The site addressed here, on a MafI family immunity protein from a viral metagenome, posed a mixed chemical problem. An antibody had to cover nonpolar side chains on short helices while accommodating adjacent loops rich in aspartate and glutamate, whose charges are costly to bury without partners. All structures and binding effects described below were predicted by computation, and none was measured.

Target sequence: MKVTNTDLLKNRYKYSIDILEQNIVENHLDEKILLATQKLTPEFCVKYILDLDIEGGGEESYIFDVCYILGFQKHITEKELMDLIST

Starting antibody Fv: VH: EVQLVQSGAEVKKPGESLKISCKGSGYGSTVRNIGWVRQMPGKGLEWMGDIFIALSDEYYSEKFKVQVTISADKSISTAYLQWSSLKASDTAMYYCARDKRIINARLRYWGQGTLVTVSS VL: DIVMTQTPLSLSVTPGQPASISCRSSQSLENSKGRSLLHWYLQKPGQSPQLLIYEASYQFEGVPDRFSGSGSGTDFTLKISRVEAEDVGVYYCMQGISRNLTFGQGTKVEIK

Predicted complex (target, then binder):
Amino acid sequence: MKVTNTDLLKNRYKYSIDILEQNIVENHLDEKILLATQKLTPEFCVKYILDLDIEGGGEESYIFDVCYILGFQKHITEKELMDLIST
Amino acid sequence: EVQLVQSGAEVKKPGESLKISCKGSGYGSTVRNIGWVRQMPGKGLEWMGDIFIALSDEYYSEKFKVQVTISADKSISTAYLQWSSLKASDTAMYYCARDKRIINARLRYWGQGTLVTVSS
Amino acid sequence: DIVMTQTPLSLSVTPGQPASISCRSSQSLENSKGRSLLHWYLQKPGQSPQLLIYEASYQFEGVPDRFSGSGSGTDFTLKISRVEAEDVGVYYCMQGISRNLTFGQGTKVEIK
């Protein structure tokens, strides 16, 4: 199923994680639009959205930290995200 | 700074198995997407696939998906590339390289390479 | 898969002269934010590839100013304003827009 950023903006909480994962790279789904419109999982957020800027020197903003994600995804706990980051 | 350290060079015979490693270090090393790149002698670079270490989520280029196994051990921030039965045509240099994220991929940092030689 | 085509495949340059390498993709490398996900690497003899230019035109840290990149969409160029002996090696373009990453064939740059 093809999903675009326009579809995300029109359809809040509509798409399953599997569908979003099939489209995020190939259809260039925007991280902020995903966070604002869809119900995501901790795993999806850590894999595709989280940016800890641990490599340094990025030209891109690394606004997608843990606090930013939790601000949009109220069903996700800090512990869930930190457990995936920690080993 | 996170570094990628690969296991040492290997000399093998056809039909033998092999598992080579790529270890990341530093904070957040498990939330990395580690890719594998093959370079056959005198040839160019070929992306083979990658793995998101924290979740052990592997992805394969279609060419390589039946030839190799990509895996990870999250506890030691290590990715693996594995053959069940080596062929002479597997003789190559194998690099690991790190993406910042899967979206808008950029292979910023590379391991030192692992030379695999498969000969009778 | 996105096909990446480099020209020339081999280039012999007198020291101090400019060099130019072309990379063409089978489809647009532009993402939804207008950034071109085309990257240039240099593999010096006996070394791992190293990132030179990312997103078509941005120099990676520590890369000399004589390296510059340009282009958008499907057509990209790497330029070396004055080739030095340390610049010999094989240059690769790579696209990062697709889940399946692909490289160009490589351009071998030699002195003389």

Heavy- and light-chain residues carry the prefixes H: and L:, target residues carry none, and numbering is sequential along each chain. In the starting model, heavy-chain hydrophobic residues covered V46, K47, Y48 and I85, while lysines and arginines from both chains met D30, E31, D51, E55 and E60. Each step was made on the best design so far, termed the reference, and compared with it.

## Step 1: L:S32N and L:R99W

The mutations L:S32N and L:R99W gave a design superior by the score, which became the reference. In CDR-L1, asparagine kept the serine's hydrogen bond to the H28 backbone and also packed against that residue. In CDR-L3, arginine had rested on V25, whereas tryptophan spanned V25, E26 and Y48. The broad indole plausibly suited this partly nonpolar surface, although neither mutation was tested alone.

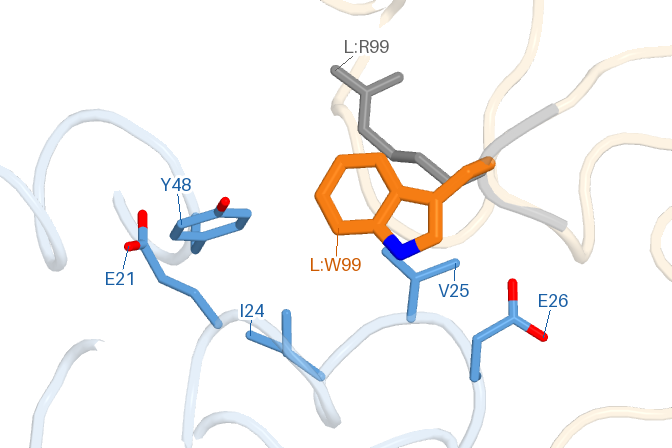
L:R99W is shown with the old side chain in gray, the new one in orange, and target residues E21, I24, V25, E26 and Y48 in blue. Only one of the repeated predictions is pictured each time, with dashes for its possible hydrogen bonds; some don't hold up in repeat predictions, and the text doesn't count them.

## Step 2: H:F52Q and H:R108N

Combining H:F52Q with H:R108N proved inferior by the score. The CDR-H2 phenylalanine had lain against V46 and K47, and glutamine offered a hydrogen bond to the V46 backbone instead. In CDR-H3, asparagine scarcely reached E55, with which arginine had both packed and formed a salt bridge. Either loss could have been responsible.

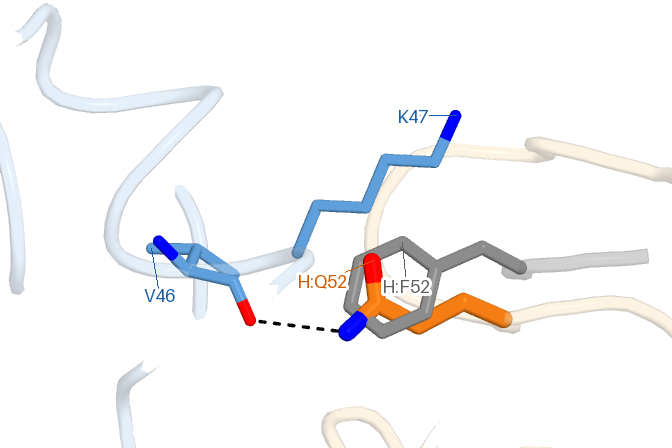
H:F52Q is shown beside target residues V46 and K47.

## Step 3: H:F52W and H:I103Y

The variant carrying H:F52W and H:I103Y was far inferior by the score. In the reference, H:F52 contacted V46 and K47, and H:I103 in CDR-H3 contacted I24, V25 and E31. The mutant could not be placed reliably on the target, so crowding by the larger rings remained a conjecture.

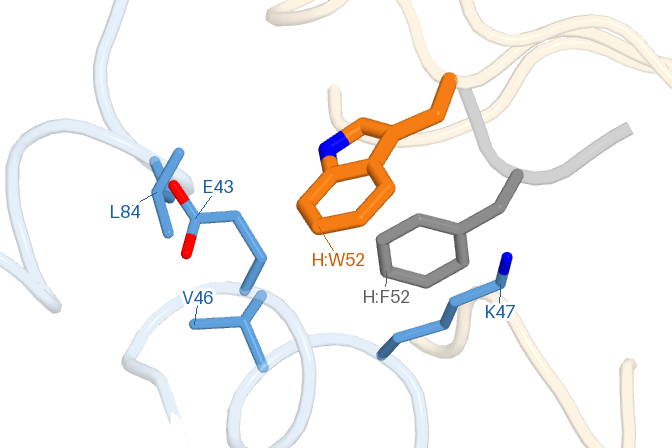
H:F52W appears with target residues E43, V46, K47 and L84.

## Step 4: H:V31L

On its own, H:V31L in CDR-H1 scored as inferior to the reference. Valine had touched both V46 and I85, but leucine retained only I85. Nearby, H:Y27 moved from L52 to I54, and salt bridges to the acidic loop were rearranged. The longer side chain may have shifted the seating of CDR-H1.

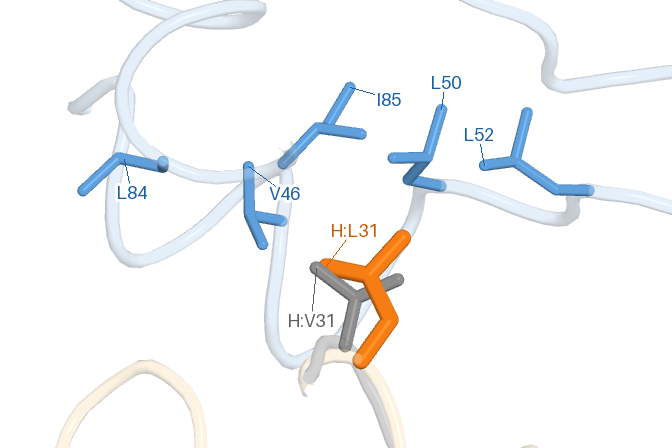
H:V31L is drawn among target residues V46, L50, L52, L84 and I85.

## Step 5: H:F52K and H:R101Y

By the score, H:F52K with H:R101Y was far inferior. The pair removed the ring lying on V46 and K47 along with the CDR-H3 arginine that formed salt bridges to E31 and D51. No dependable binding geometry emerged. A positive charge near K47 and the loss of a partner for the acids were both plausible liabilities.

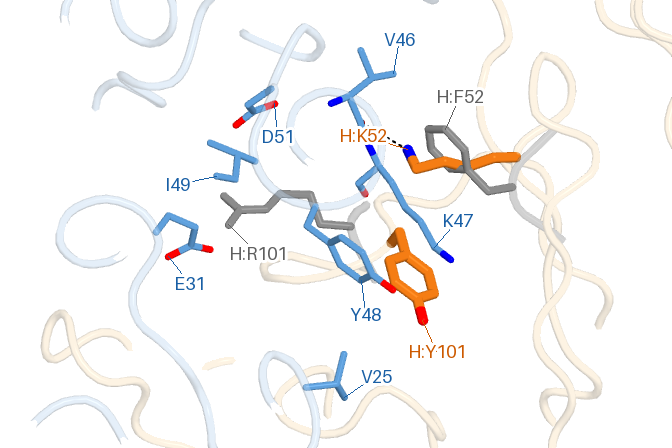
H:R101Y and H:F52K are shown with target residues including E31, V46, K47 and D51.

## Step 6: H:L55K and L:K33N

Introducing H:L55K and L:K33N left the design far inferior by the score. The CDR-H2 leucine had packed against E43 and K47, and the CDR-L1 lysine had paired with D30 and E31. The new complex was too uncertain to interpret, but the mutations had exchanged a nonpolar contact for a charge and removed the counterion of two adjacent acids.

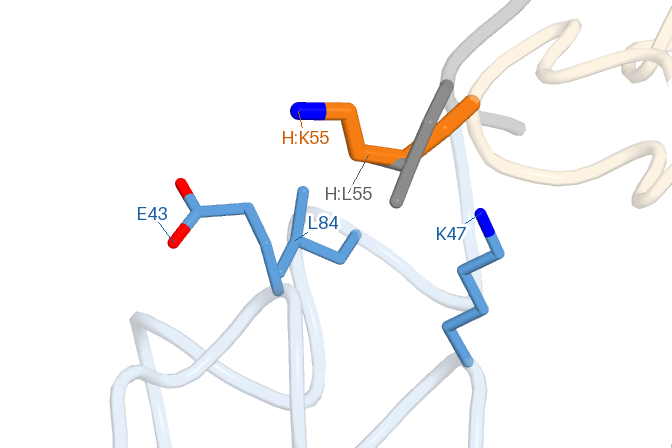
H:L55K appears beside target residues E43, K47 and L84.

## Step 7: H:K100Y and L:I97M

With H:K100Y and L:I97M, the score was essentially unchanged, and the reference was retained. The CDR-H3 lysine had only grazed D51, G57 and S61, whereas tyrosine packed against D53. In CDR-L3, methionine preserved the isoleucine's contact with H28. Salt bridges from H:R98 to D53 and from H:R108 to E55 disappeared, perhaps offsetting the added packing.

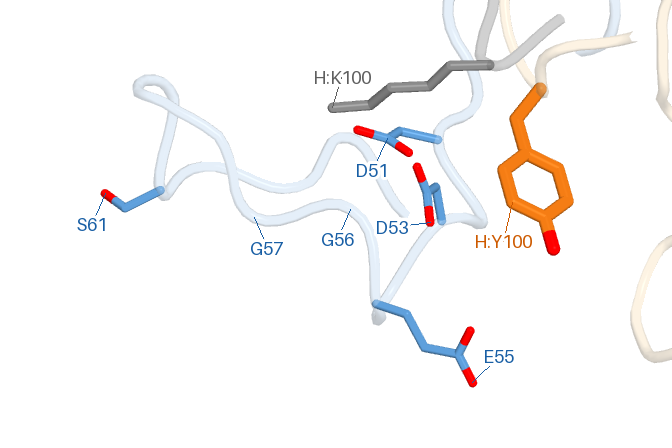
H:K100Y is shown with target residues D51, D53, E55, G56, G57 and S61.

## Step 8: L:N32R and L:S98T

The pair L:N32R and L:S98T scored as far inferior. L:N32 had packed against H28 and hydrogen-bonded to its backbone, while L:S98 in CDR-L3 had merely brushed V25 and E26. Arginine may have been too long for the position beside H28, but without a trustworthy model of the complex the cause was unresolved.

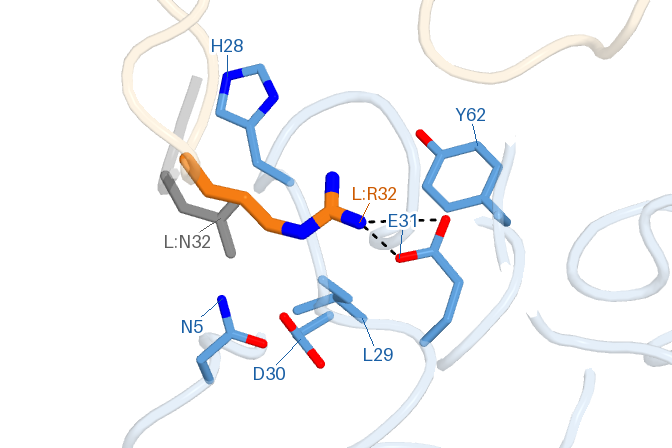
L:N32R is drawn with target residues N5, H28, L29, D30, E31 and Y62.

## Step 9: L:Y58K

The CDR-L2 mutation L:Y58K was about level with the reference by the score and was not kept. Neither side chain made persistent contact with the target, so the added charge probably lay too far away to help. H:R98 and H:R108 again lost their salt bridges to D53 and E55, without evident cost.

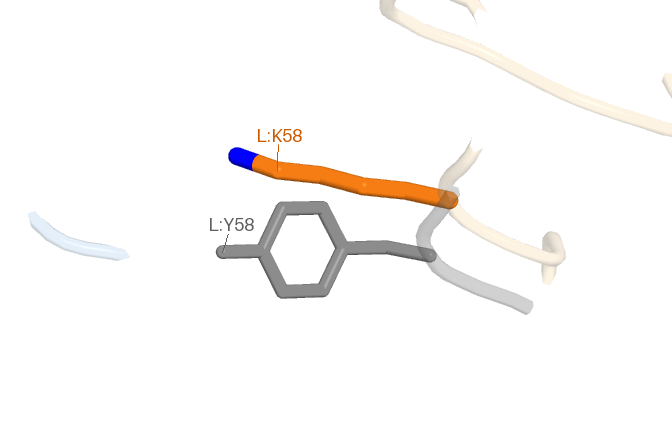
L:Y58K is shown with no target residue close enough to be drawn.

## Step 10: H:I102M

An inferior score followed H:I102M in CDR-H3. Methionine lay against K47 and Y48 just as isoleucine had, so the local contacts did not explain the result. Elsewhere, H:Y109 gained packing with E55, but H:Y27, H:R101 and H:I103 lost theirs with L52, D51 and I24, respectively. A flexible, unbranched side chain may have supported the loop less well.

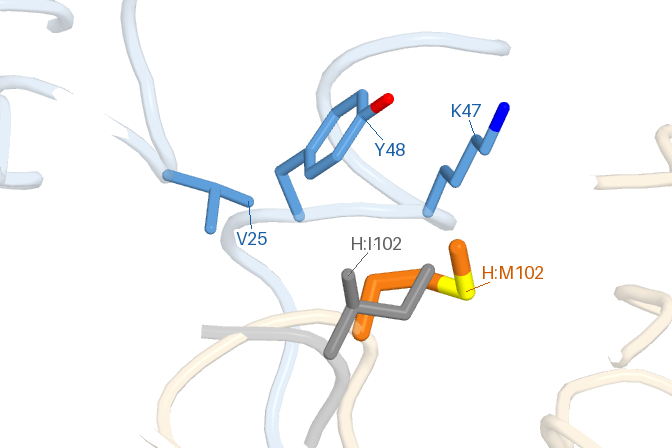
H:I102M appears with target residues V25, K47 and Y48.

## Step 11: H:I102P and L:I97Y

Together, H:I102P and L:I97Y were superior by the score, and both were carried forward. Proline maintained the packing against K47 and Y48, while tyrosine kept the H28 contact and added a backbone hydrogen bond to it. H:R101 transferred its packing from D51 to Y48, and L:N31 came against H28, although some other contacts lapsed. Proline may have restrained CDR-H3 in a suitable shape, but its contribution could not be separated from the tyrosine's.

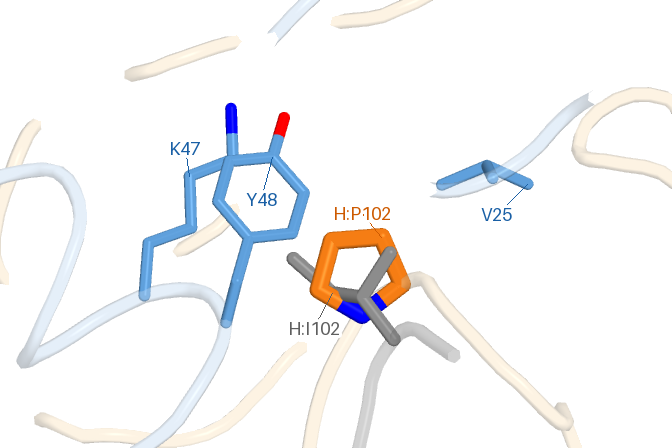
H:I102P is shown beside target residues V25, K47 and Y48.

## Step 12: H:I103T

The single mutation H:I103T was superior by the score and entered the reference. Threonine, like isoleucine, packed against I24 and V25. The gains lay elsewhere, as H:R101 formed hydrogen bonds to the backbone of I49 and L50 and H:V31 reached L52. A smaller, more polar side chain that remained β-branched may have let the loop settle closer to the target.

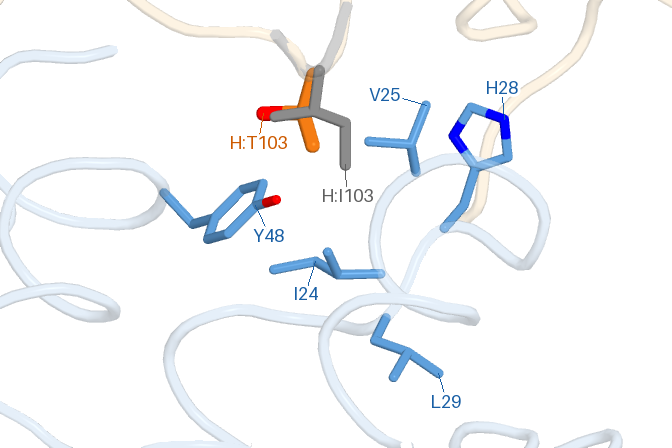
H:I103T is drawn among target residues I24, V25, H28, L29 and Y48.

## Step 13: L:K33Q

By the score, L:K33Q was inferior. The lysine's salt bridges to D30 and E31 gave way to a hydrogen bond with D30. Contacts also shifted in the heavy chain, where H:R106 and H:R108 gained salt bridges to E59 and H:R32 lost its bridge to D53. A neutral amide appeared to be a poor substitute for a cation between adjacent carboxylates.

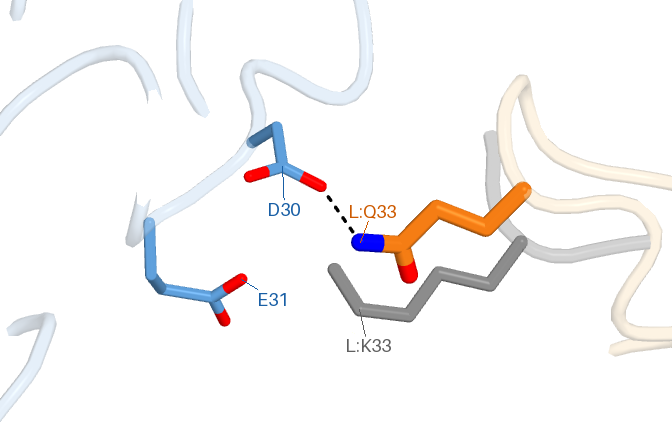
L:K33Q appears beside target residues D30 and E31.

## Step 14: H:L55F

H:L55F produced a design that scored as inferior. Phenylalanine retained the leucine's contacts with E43 and K47 and extended to L84. However, H:Y27 and H:V31 both left L52, which H:R32 contacted instead, and H:K100 lost its salt bridge to D51. The ring may have gained local packing at the expense of the wider fit.

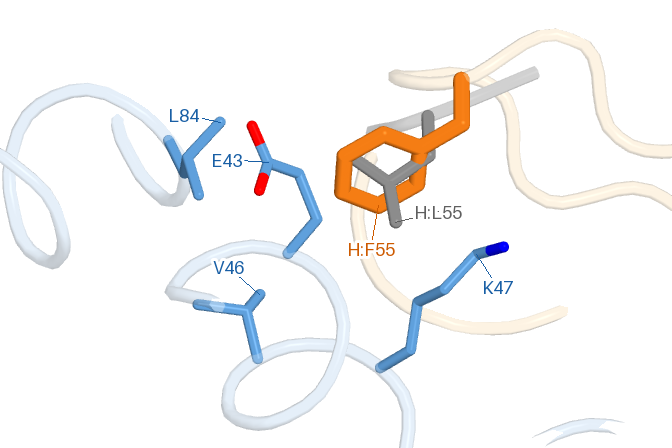
H:L55F is shown with target residues E43, V46, K47 and L84.

## Step 15: H:V31L and H:A54L

The combination of H:V31L and H:A54L was inferior by the score. H:L31 kept the valine's contacts with L52 and I85, and H:L54 in CDR-H2 packed against L84, which alanine had hardly reached. H:Y27 lost L52, and H:R101 lost its salt bridge to D51. Given step 4, H:V31L might have accounted for the decline, leaving the effect of H:A54L unknown.

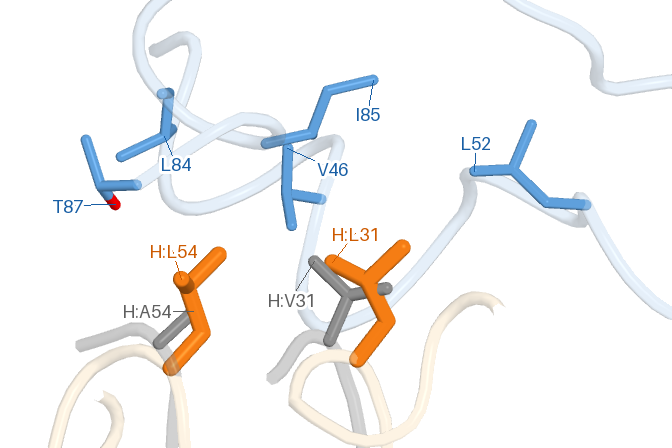
H:V31L and H:A54L are drawn with target residues V46, L52, L84, I85 and T87.

## Step 16: H:K100Y and L:Y97M

Pairing H:K100Y with L:Y97M gave a far inferior score. In this reference, H:K100 formed a salt bridge with D51 and a hydrogen bond to the S61 backbone, which tyrosine exchanged for packing and a hydrogen bond with D53. Methionine still touched H28 but lacked the backbone hydrogen bond of L:Y97. The same two residues had been neutral in step 7, probably because they then displaced less developed interactions.

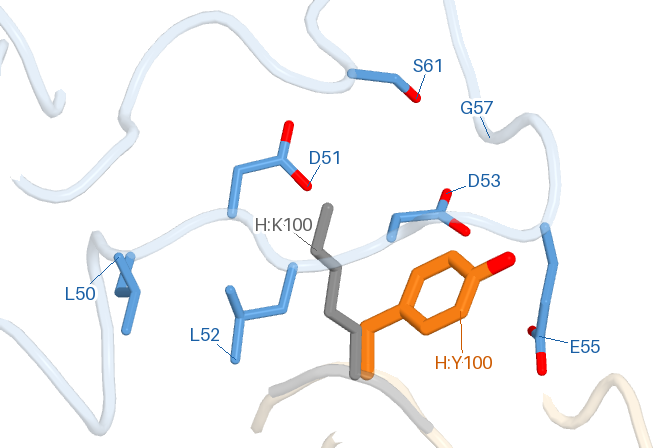
H:K100Y appears with target residues including D51, D53, E55 and S61.

## Step 17: H:N104R

The CDR-H3 mutation H:N104R was far inferior by the score. Asparagine had made only marginal contact with H28 and E31, whereas arginine formed a salt bridge to E31, as did H:R101. These apparent gains did not explain the result. One possibility was an excess of bulk and positive charge around E31, which L:K33 already engaged.

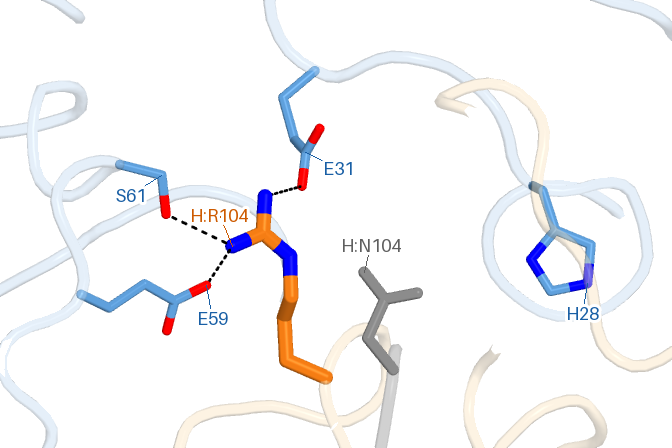
H:N104R is shown with target residues H28, E31, E59 and S61.

## The resulting design

The best design was the reference established in step 12, carrying H:I102P, H:I103T, L:S32N, L:I97Y and L:R99W. It was far superior to the starting antibody by the score, and its interface was predicted with confidence.

Final sequence: VH: EVQLVQSGAEVKKPGESLKISCKGSGYGSTVRNIGWVRQMPGKGLEWMGDIFIALSDEYYSEKFKVQVTISADKSISTAYLQWSSLKASDTAMYYCARDKRPTNARLRYWGQGTLVTVSS VL: DIVMTQTPLSLSVTPGQPASISCRSSQSLENNKGRSLLHWYLQKPGQSPQLLIYEASYQFEGVPDRFSGSGSGTDFTLKISRVEAEDVGVYYCMQGYSWNLTFGQGTKVEIK

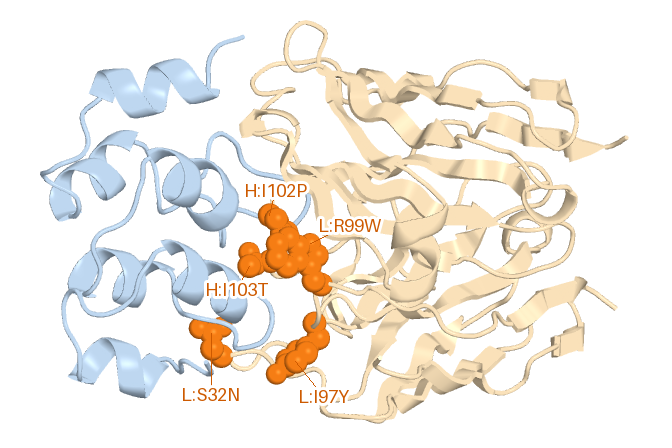
The whole final complex is shown with the target in pale blue, the binder in pale orange, and side chains that differ from the start as orange spheres.

## What the predictions favored

At the acidic residues, the predictions favored precisely placed cations: L:K33 at D30 and E31, and H:K100 and H:R101 at D51, with H:R32 and H:R108 near E55. Only L:K33 among these was tested alone. Extra positive charge brought no predicted benefit, even when it formed a salt bridge, as H:R104 did.

On the helices, the favored side chains were nonpolar and no larger than the originals: H:V31 at I85 and loop residue L52, H:F52 at V46 and K47, and H:L55 at E43 and K47. CDR-H3 fared best with compact, conformationally restricted residues, H:P102 against K47 and Y48 and H:T103 against I24 and V25. Large aromatics were accommodated in CDR-L3, where L:Y97 joined the small polar L:N32 of CDR-L1 around H28 and L:W99 covered V25 and Y48, although each of these three arrived in a paired mutation.

The predictions argued against enlarging heavy-chain positions 31, 55 and 104, placing flexible methionine at H:102, or neutralizing L:K33. Every pair that replaced H:F52 also fared poorly. Added local contact was an unreliable guide to predicted binding, since it often came with losses elsewhere in the interface.